User: What is the target, and where does the binder sit on it?

Expert: It is 5-carboxymethyl-2-hydroxymuconate isomerase from Pseudomonadaceae. The site is mostly helical, mixing nonpolar and charged side chains. Every structure and outcome here is computed, not measured.

User: The target sequence is MPHIAIDYTANLAGDLQPLGLPRKLHEAALALGVFPLNGLRTFARAIDHYHVGADTCDEAFIQIQVRIAPGRPEELRQRIVDTLFATAEQALATLIDKRPVGLQLEITEFDRRLTRMAGSLPTA

The starting binder, a nanobody, is QVQLQESGGGLVQAGGSLRLSCAASGSLNDTDIFGWYRQAPGKQREFVAISIGGLFLTAGSVKGRFTISRDNAKNTVYLQMNSLEPEDTAVYYCNVFRGGRIYWGQGTQVTVSA

The two are predicted to dock like this:
């Protein structure tokens, strides 16, 4: 059940949406071939109340959290982070070149014992 | 099991170019994910480039200078490195992700002199 959550400062909204970051991350994650299809969910949220750095030149921030099931070996987790971060950097290249924006991506593992799942999405 | 052999490394002057090759044992699958990584002395291994699902992606630190490509007929993946800088000095490794596992080559040295 991997989730790709994108939080961005609201001062990016107009510049970010044409770049298609959620779709590009979703497609890269599918191409890795390591996630169940209907467990993969990618979404973005605008953050209205924020401070970034010195807060003097309209600084912006994009944070990407990827939550995955535990049990994958370290090399595979590194492959996932490298692939998804490179995808984000490439998708955001013109934005990063034009204005002060930070980009961060991290992977976390959820606790399987404290997670429940249900629904009617097709299984793979 | 996949065996990988890098070649094409060497000594080059700053501003120069090199093309690294990574020859794979056996045929390449469309779902294989190839990567280039590098490791400078005393530093952690660093992502350079990846070929995944028809996409070719590079790390921001080599953006515009390095290009990954693949030739399925030759079972080979390439890294074209242009505008080389002394900071690019490292051992360069290719790898492939196949069947849930990552297989690494032995590496090729690239040295960029000022």
């Amino acid at each position: 059940m991997p989730h790709i959550a994108i939080d961005y400062t609201a001062n990016l909204a107009g510049d970010l949406q044409p770049l298609g970051l959620p779709r590009k991350l979703h497609e890269a994650a599918l191409a890795l071939g390591v996630f169940p299809l209907n467990g993969l969910r990618t979404f973005a949220r605008a953050i209205d109340h924020y401070h970034v750095g010195a807060d003097t030149c309209d600084e912006a921030f994009i944070q990407i959290q990827v939550r995955i099931a535990p049990g994958r070996p370290e090399e595979l987790r590194q492959r996932i982070v490298d692939t998804l971060f490179a995808t984000a950097e490439q998708a955001l290249a013109t934005l990063i070149d034009k204005r002060p924006v930070g980009l961060q991506l991290e992977i976390t593992e959820f606790d399987r014992r404290l997670t429940r799942m249900a629904g009617s999405l097709p299984t793979a | 099991q996949v065996q990988l052999q890098e070649s094409g490394g060497g000594l080059v002057q700053a501003g120069g170019s090199l093309r690294l090759s990574c020859a794979a044992s056996g045929s390449l699958n469309d779902t294989d994910i190839f990567g280039w990584y590098r490791q400078a002395p005393g530093k952690q291994r660093e992502f350079v480039a990846i070929s995944i699902g028809g996409l070719f992606l590079t790390a921001g630190s080599v953006k515009g200078r390095f290009t990954i490509s693949r030739d399925n007929a030759k079972n080979t993946v390439y890294l074209q490195m242009n505008s080389l800088e002394p900071e690019d000095t490292a051992v360069y490794y290719c790898n492939v992700f196949r069947g849930g596992r990552i297989y690494w080559g032995q590496g090729t040295q690239v040295t960029v002199s000022a």

With each chain numbered sequentially, what touches what?

Expert: In CDR1, binder I33 meets target L32, and its backbone hydrogen-bonds to R79. In CDR2, I50 lies against target R79, I52 against A31, L32 and T83, and L57 against A86, T87 and Q90. In CDR3, N95 hydrogen-bonds to target R79, F97 covers V34 and L76, and I102 touches E75. Framework residues Y37, F47, G60 and W104 add contacts along the helix bearing target E75, D82, A86 and E89.

User: What does L57W+N95R do?

Expert: Predicted binding is greatly reduced, and the mutant cannot be placed reliably. Tryptophan may be too bulky for the helix surface under binder L57, while R95 would put a positive charge beside target R79. Either could be responsible.

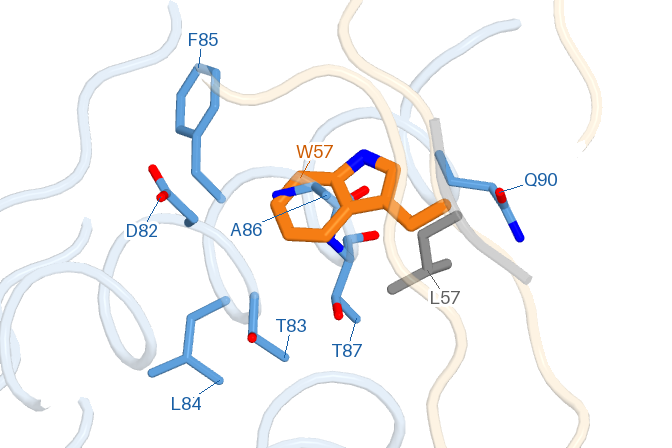
L57W overlaid on the earlier pose near target A86, T87 and Q90, with the old side chain gray, the new one orange and target residues blue. Each close-up shows one of several predicted models, with close polar atoms joined by dashes; the text goes by what most predictions agree on, which may be fewer bonds.

User: How about I33V+L57F?

Expert: This pair is computed to be highly unfavorable, with no dependable pose. Valine shortens the side chain touching target L32, and phenylalanine brings a rigid ring to A86 and T87. Lost packing and crowding are both plausible.

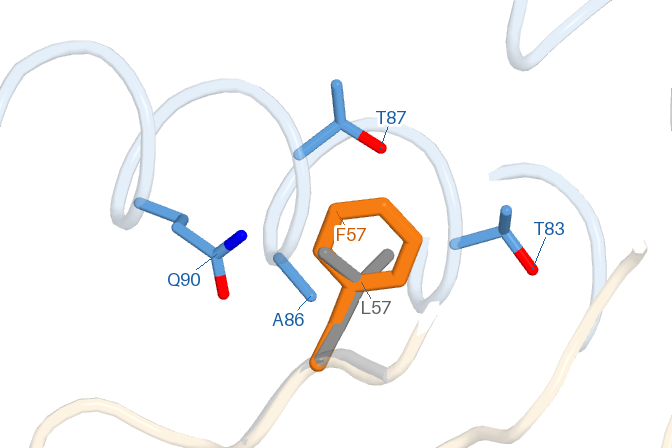
L57F overlaid on the earlier pose, with target T83, A86, T87 and Q90.

User: And F34D+I102A?

Expert: The modelled interface deteriorates severely, leaving the binding position uncertain. Binder F34 only grazes target R79, so aspartate may instead disturb the nanobody's own packing. Alanine removes most of the side chain that meets target E75.

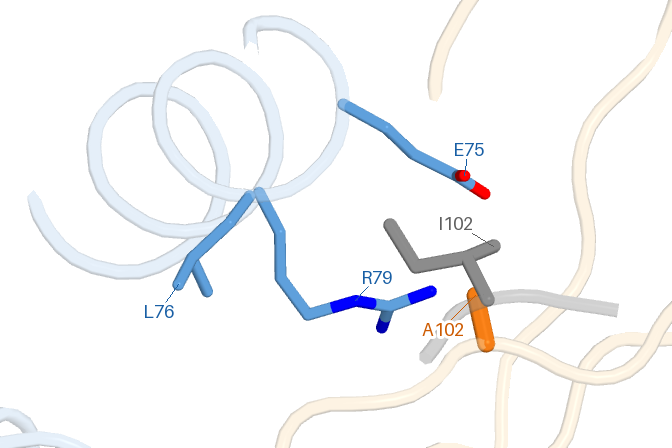
I102A beside target E75, L76 and R79.

User: What happens with N95D?

Expert: Predicted binding is improved. The CDR3 hydrogen bond to target R79 becomes a salt bridge. Binder I102 gains contact with R79, while I50 and the I33 backbone lose theirs. Aspartate is about the size of asparagine, so it probably adds a complementary charge without needing more room. This mutant becomes the best design so far.

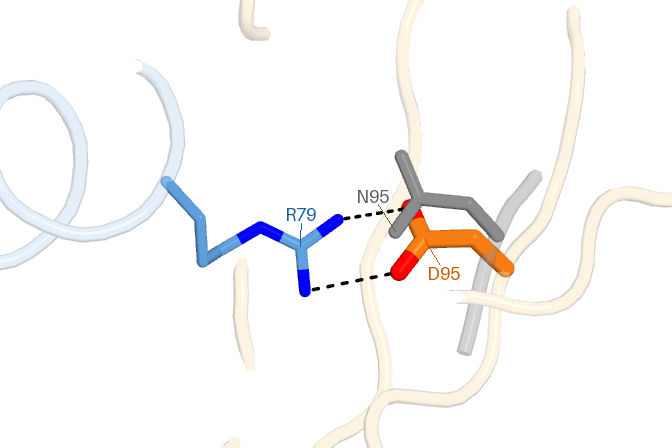
N95D with target R79.

User: Building on that, what about I50M+D95E?

Expert: It is expected to reduce affinity. Binder M50 touches target T83, as I50 now does, and E95 keeps the salt bridge while also lying against R79. Binder F97 gains contact with R79, but I102 loses it, and I52 leaves T83. The longer side chains may displace their neighbors, though neither is tested alone.

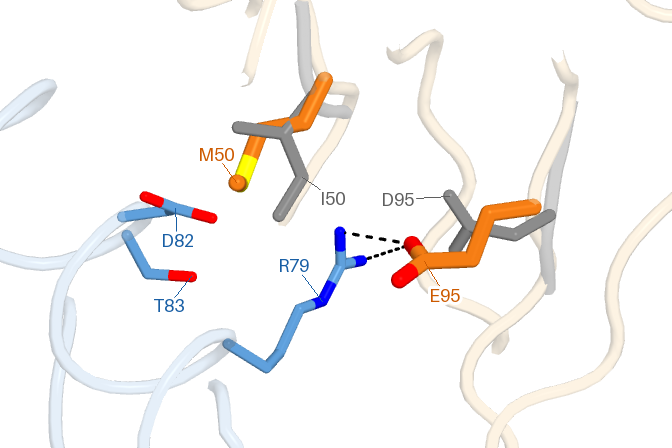
I50M+D95E with target R79, D82 and T83.

User: What does I52R+D95S give?

Expert: Predicted binding drops sharply, and no trustworthy pose emerges. Serine cannot form the salt bridge to target R79, and arginine brings a charge to the largely nonpolar patch of A31, L32 and T83. Both may contribute.

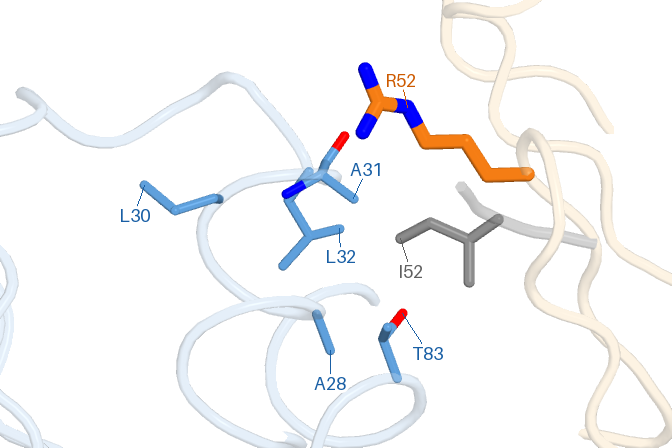
I52R overlaid on the earlier pose, near target A31, L32 and T83.

User: And A59Y, in CDR2?

Expert: It is computed to be strongly unfavorable. Alanine only brushes target E89, whereas tyrosine rests against F85, and binder K63 gains a salt bridge to E89. However, binder Y37 loses its packing against D82, and I102 against R79. The ring may shift the nanobody, trading central contacts for peripheral ones.

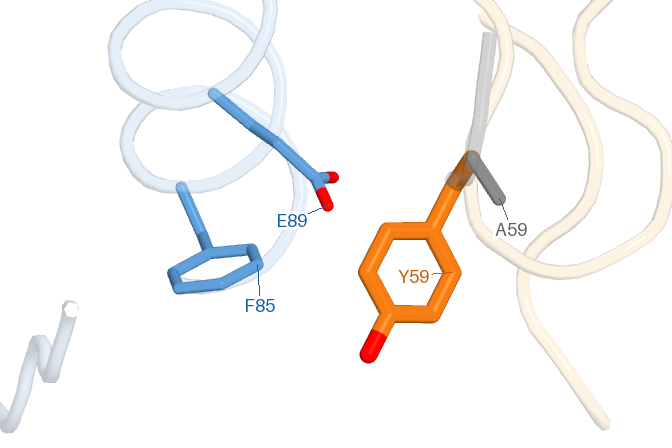
A59Y with target F85 and E89.

User: How does F97I+I102V fare?

Expert: The modelled interface deteriorates. Binder F97 spans target L32, V34 and L76, whereas isoleucine keeps L76 and picks up R79 but misses the other two. V102 retains the contacts with E75 and R79. Thinner coverage of the nonpolar patch is a possible cause.

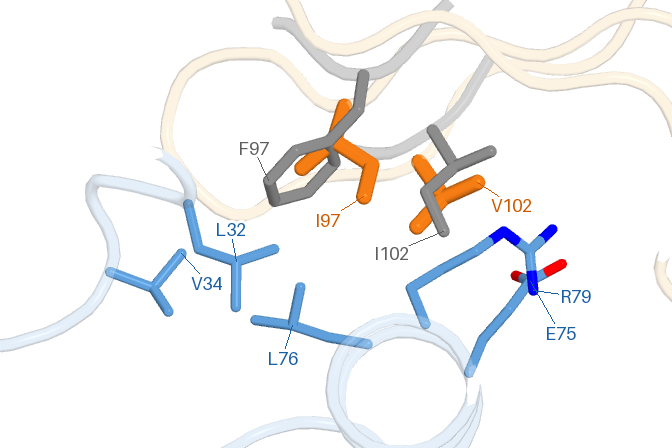
F97I+I102V with target L32, V34, E75, L76 and R79.

User: What about L57V+I102A?

Expert: A large loss of affinity is expected, and the complex has no reliable arrangement. Both side chains shrink, which could leave gaps over target A86 and T87 and over E75 and R79. The cost of each cannot be separated.

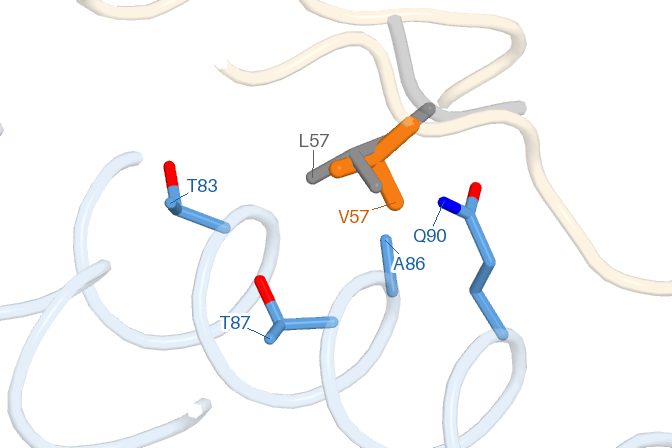
L57V with target T83, A86, T87 and Q90.

User: And F97L+G100E, both in CDR3?

Expert: The modelled interface improves. L97 keeps only target L76, giving up L32 and V34. Binder G100 has no lasting contact, but glutamate lies along V34 and L76 and forms a salt bridge with R72. Its carbon stem plausibly makes up for coverage lost with the ring while its tip adds a charge pair. Both mutations are carried forward.

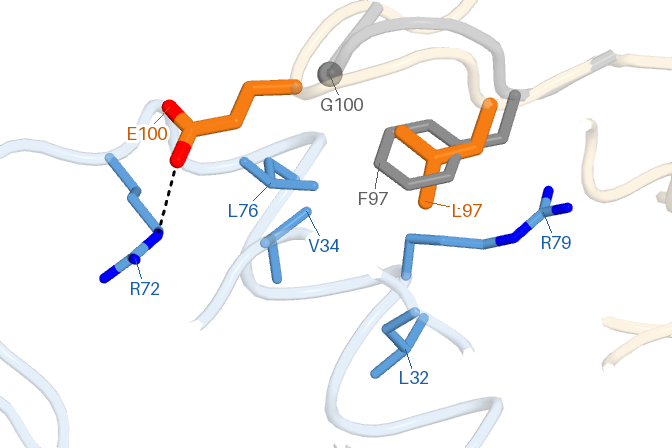
F97L+G100E with target L32, V34, R72, L76 and R79.

User: From there, what does G53N+L97Y do?

Expert: Predicted binding is much reduced. N53 settles against target A31, which glycine hardly reaches. Y97 keeps L76, adds R79 and hydrogen-bonds to the L32 backbone. Yet binder E100 loses its R72 salt bridge and its L76 contact, and I52 loses T83. Tyrosine may crowd E100, or asparagine may shift CDR2.

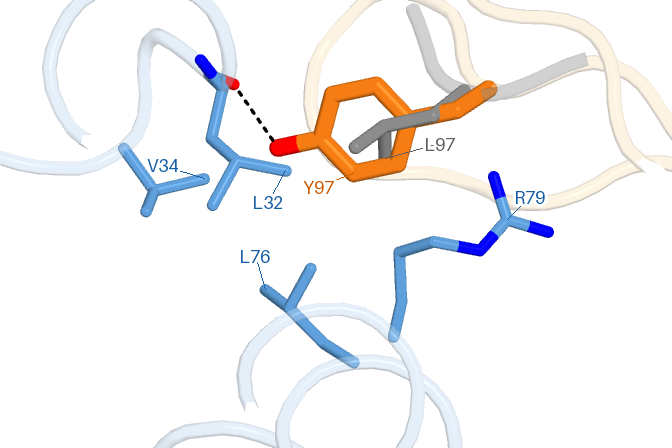
L97Y with target L32, V34, L76 and R79.

User: What about L57I?

Expert: Predicted binding is essentially unchanged. Isoleucine keeps target A86 and T87 but loses Q90, which instead hydrogen-bonds to the backbone of binder F56 and T58. Binder I52 also loses T83. The gains and losses appear to cancel, and the best design so far keeps L57.

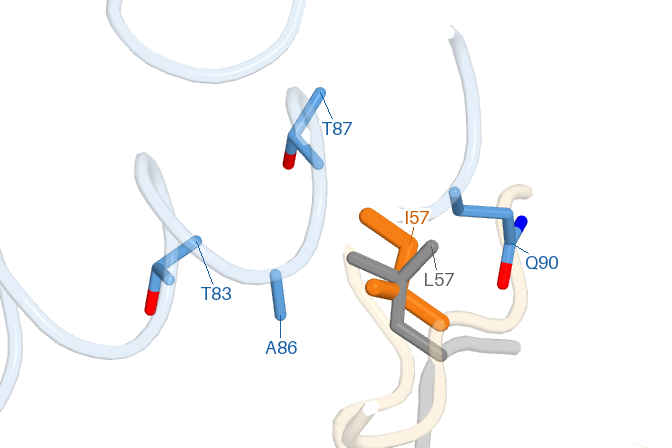
L57I with target T83, A86, T87 and Q90.

User: And I52M+L57I?

Expert: This combination is expected to enhance affinity. M52 holds target A31, L32 and T83 and extends to A28, while I57 again comes with the backbone hydrogen bonds to Q90. Since L57I alone is neutral, methionine probably supplies the gain, at least alongside I57: its long, flexible chain can follow a shallow nonpolar surface. Both join the best design so far.

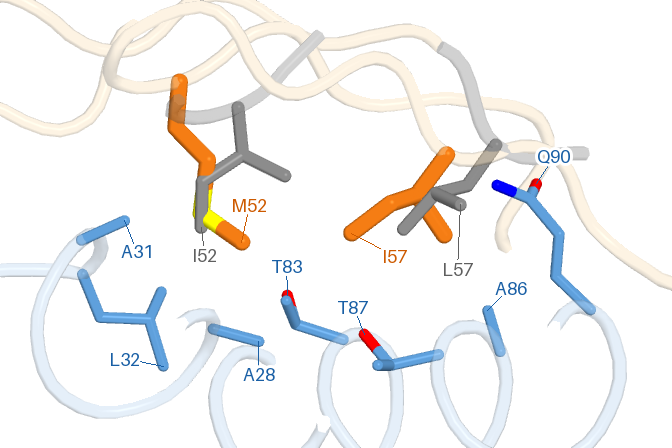
I52M+L57I with target A28, A31, L32, T83, A86, T87 and Q90.

User: What happens with I33W+M52W?

Expert: The modelled interface deteriorates badly, with no credible pose. Binder I33 and M52 both touch target L32, so two large, rigid rings may be competing for the same limited space.

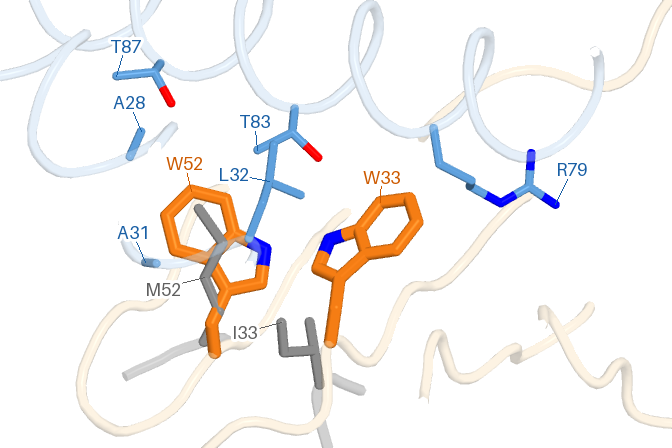
I33W+M52W with target A28, A31, L32, R79, T83 and T87.

User: How about L55M+E100Y?

Expert: Predicted binding stays about level. In CDR2, M55 touches target A28 just as leucine does. Y100 keeps V34 and L76, adds packing against R72 and P73, and replaces the R72 salt bridge with a hydrogen bond. Broader contact may offset the lost charge pair. Neither mutation is kept.

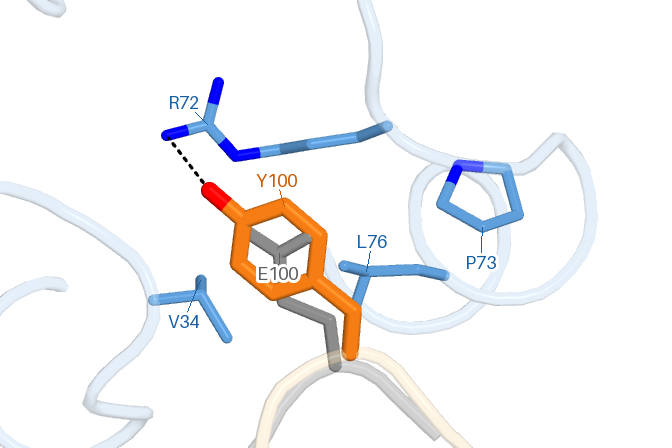
E100Y with target V34, R72, P73 and L76.

User: And E100P+I102F?

Expert: The pair is computed to be unfavorable. Proline makes no persistent contact, giving up target V34, L76 and the R72 salt bridge. F102 adds L76 to its E75 and R79 contacts, but binder L97 loses L76 and Y37 loses its packing against D82. The ring apparently does not compensate, and may itself displace L97.

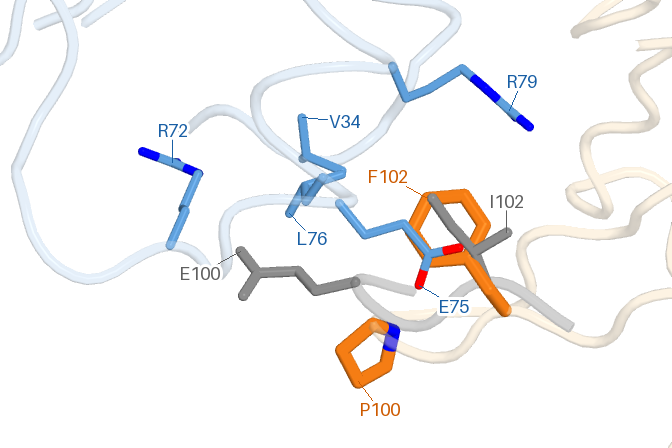
E100P+I102F with target V34, R72, E75, L76 and R79.

User: What does I57R+L97V do?

Expert: Predicted binding is greatly reduced, and the mutant's placement is uncertain. Arginine puts a long, charged chain where isoleucine covers target A86 and T87, and valine may be too short to reach L76. Neither effect is isolated.

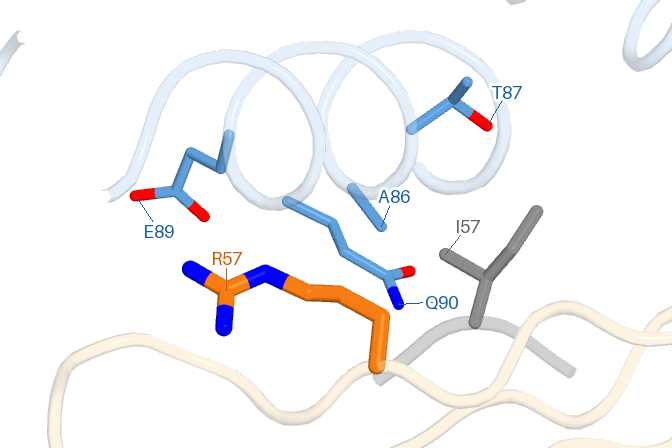
I57R with target A86, T87, E89 and Q90.

User: Which design comes out best overall?

Expert: The one carrying I52M+L57I+N95D+F97L+G100E. Its predicted binding is far better than the starting nanobody's, and its interface is modelled with confidence.

Its sequence is QVQLQESGGGLVQAGGSLRLSCAASGSLNDTDIFGWYRQAPGKQREFVAISMGGLFITAGSVKGRFTISRDNAKNTVYLQMNSLEPEDTAVYYCDVLRGERIYWGQGTQVTVSA

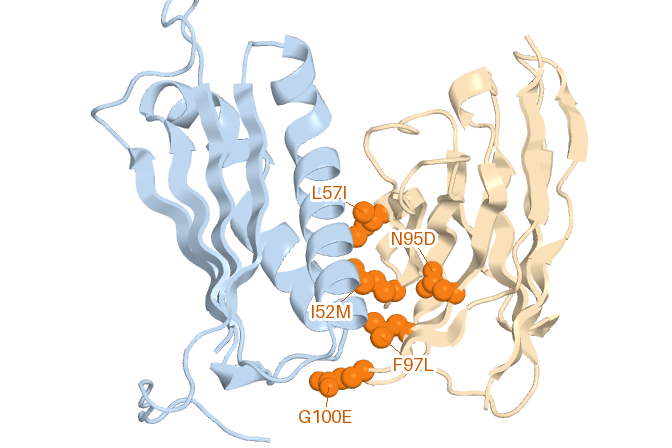
The final complex, with the target pale blue, the binder pale orange and the side chains that differ from the start as orange spheres.

User: So what does this target want from a binder?

Expert: The predictions favor polar partners for its arginines and moderately sized nonpolar side chains over its helices. The clearest case is aspartate at binder position 95, facing target R79. Position 100 suits a side chain that covers V34 and L76 and bonds to R72, whether glutamate or tyrosine. Beside it, L97 covers target L76 and I102 covers E75 and R79.

In CDR2, the predictions favor methionine at 52 for target A28, A31, L32 and T83, and leucine or isoleucine at 57 for A86 and T87. The framework matters in the model too: binder Y37 bonds to target R79 and D82, F47 covers D82 and A86, W104 holds E75, and the G60 backbone and K63 engage E89 and D97, respectively.

They disfavor tyrosine at binder 59 and, on the weaker evidence of paired mutations, aromatic rings or arginine at 52 and 57, shorter side chains at 57 and 102, and loss of the acid at 95. Added contacts are not worth pursuing when they displace those that already carry the modelled interface.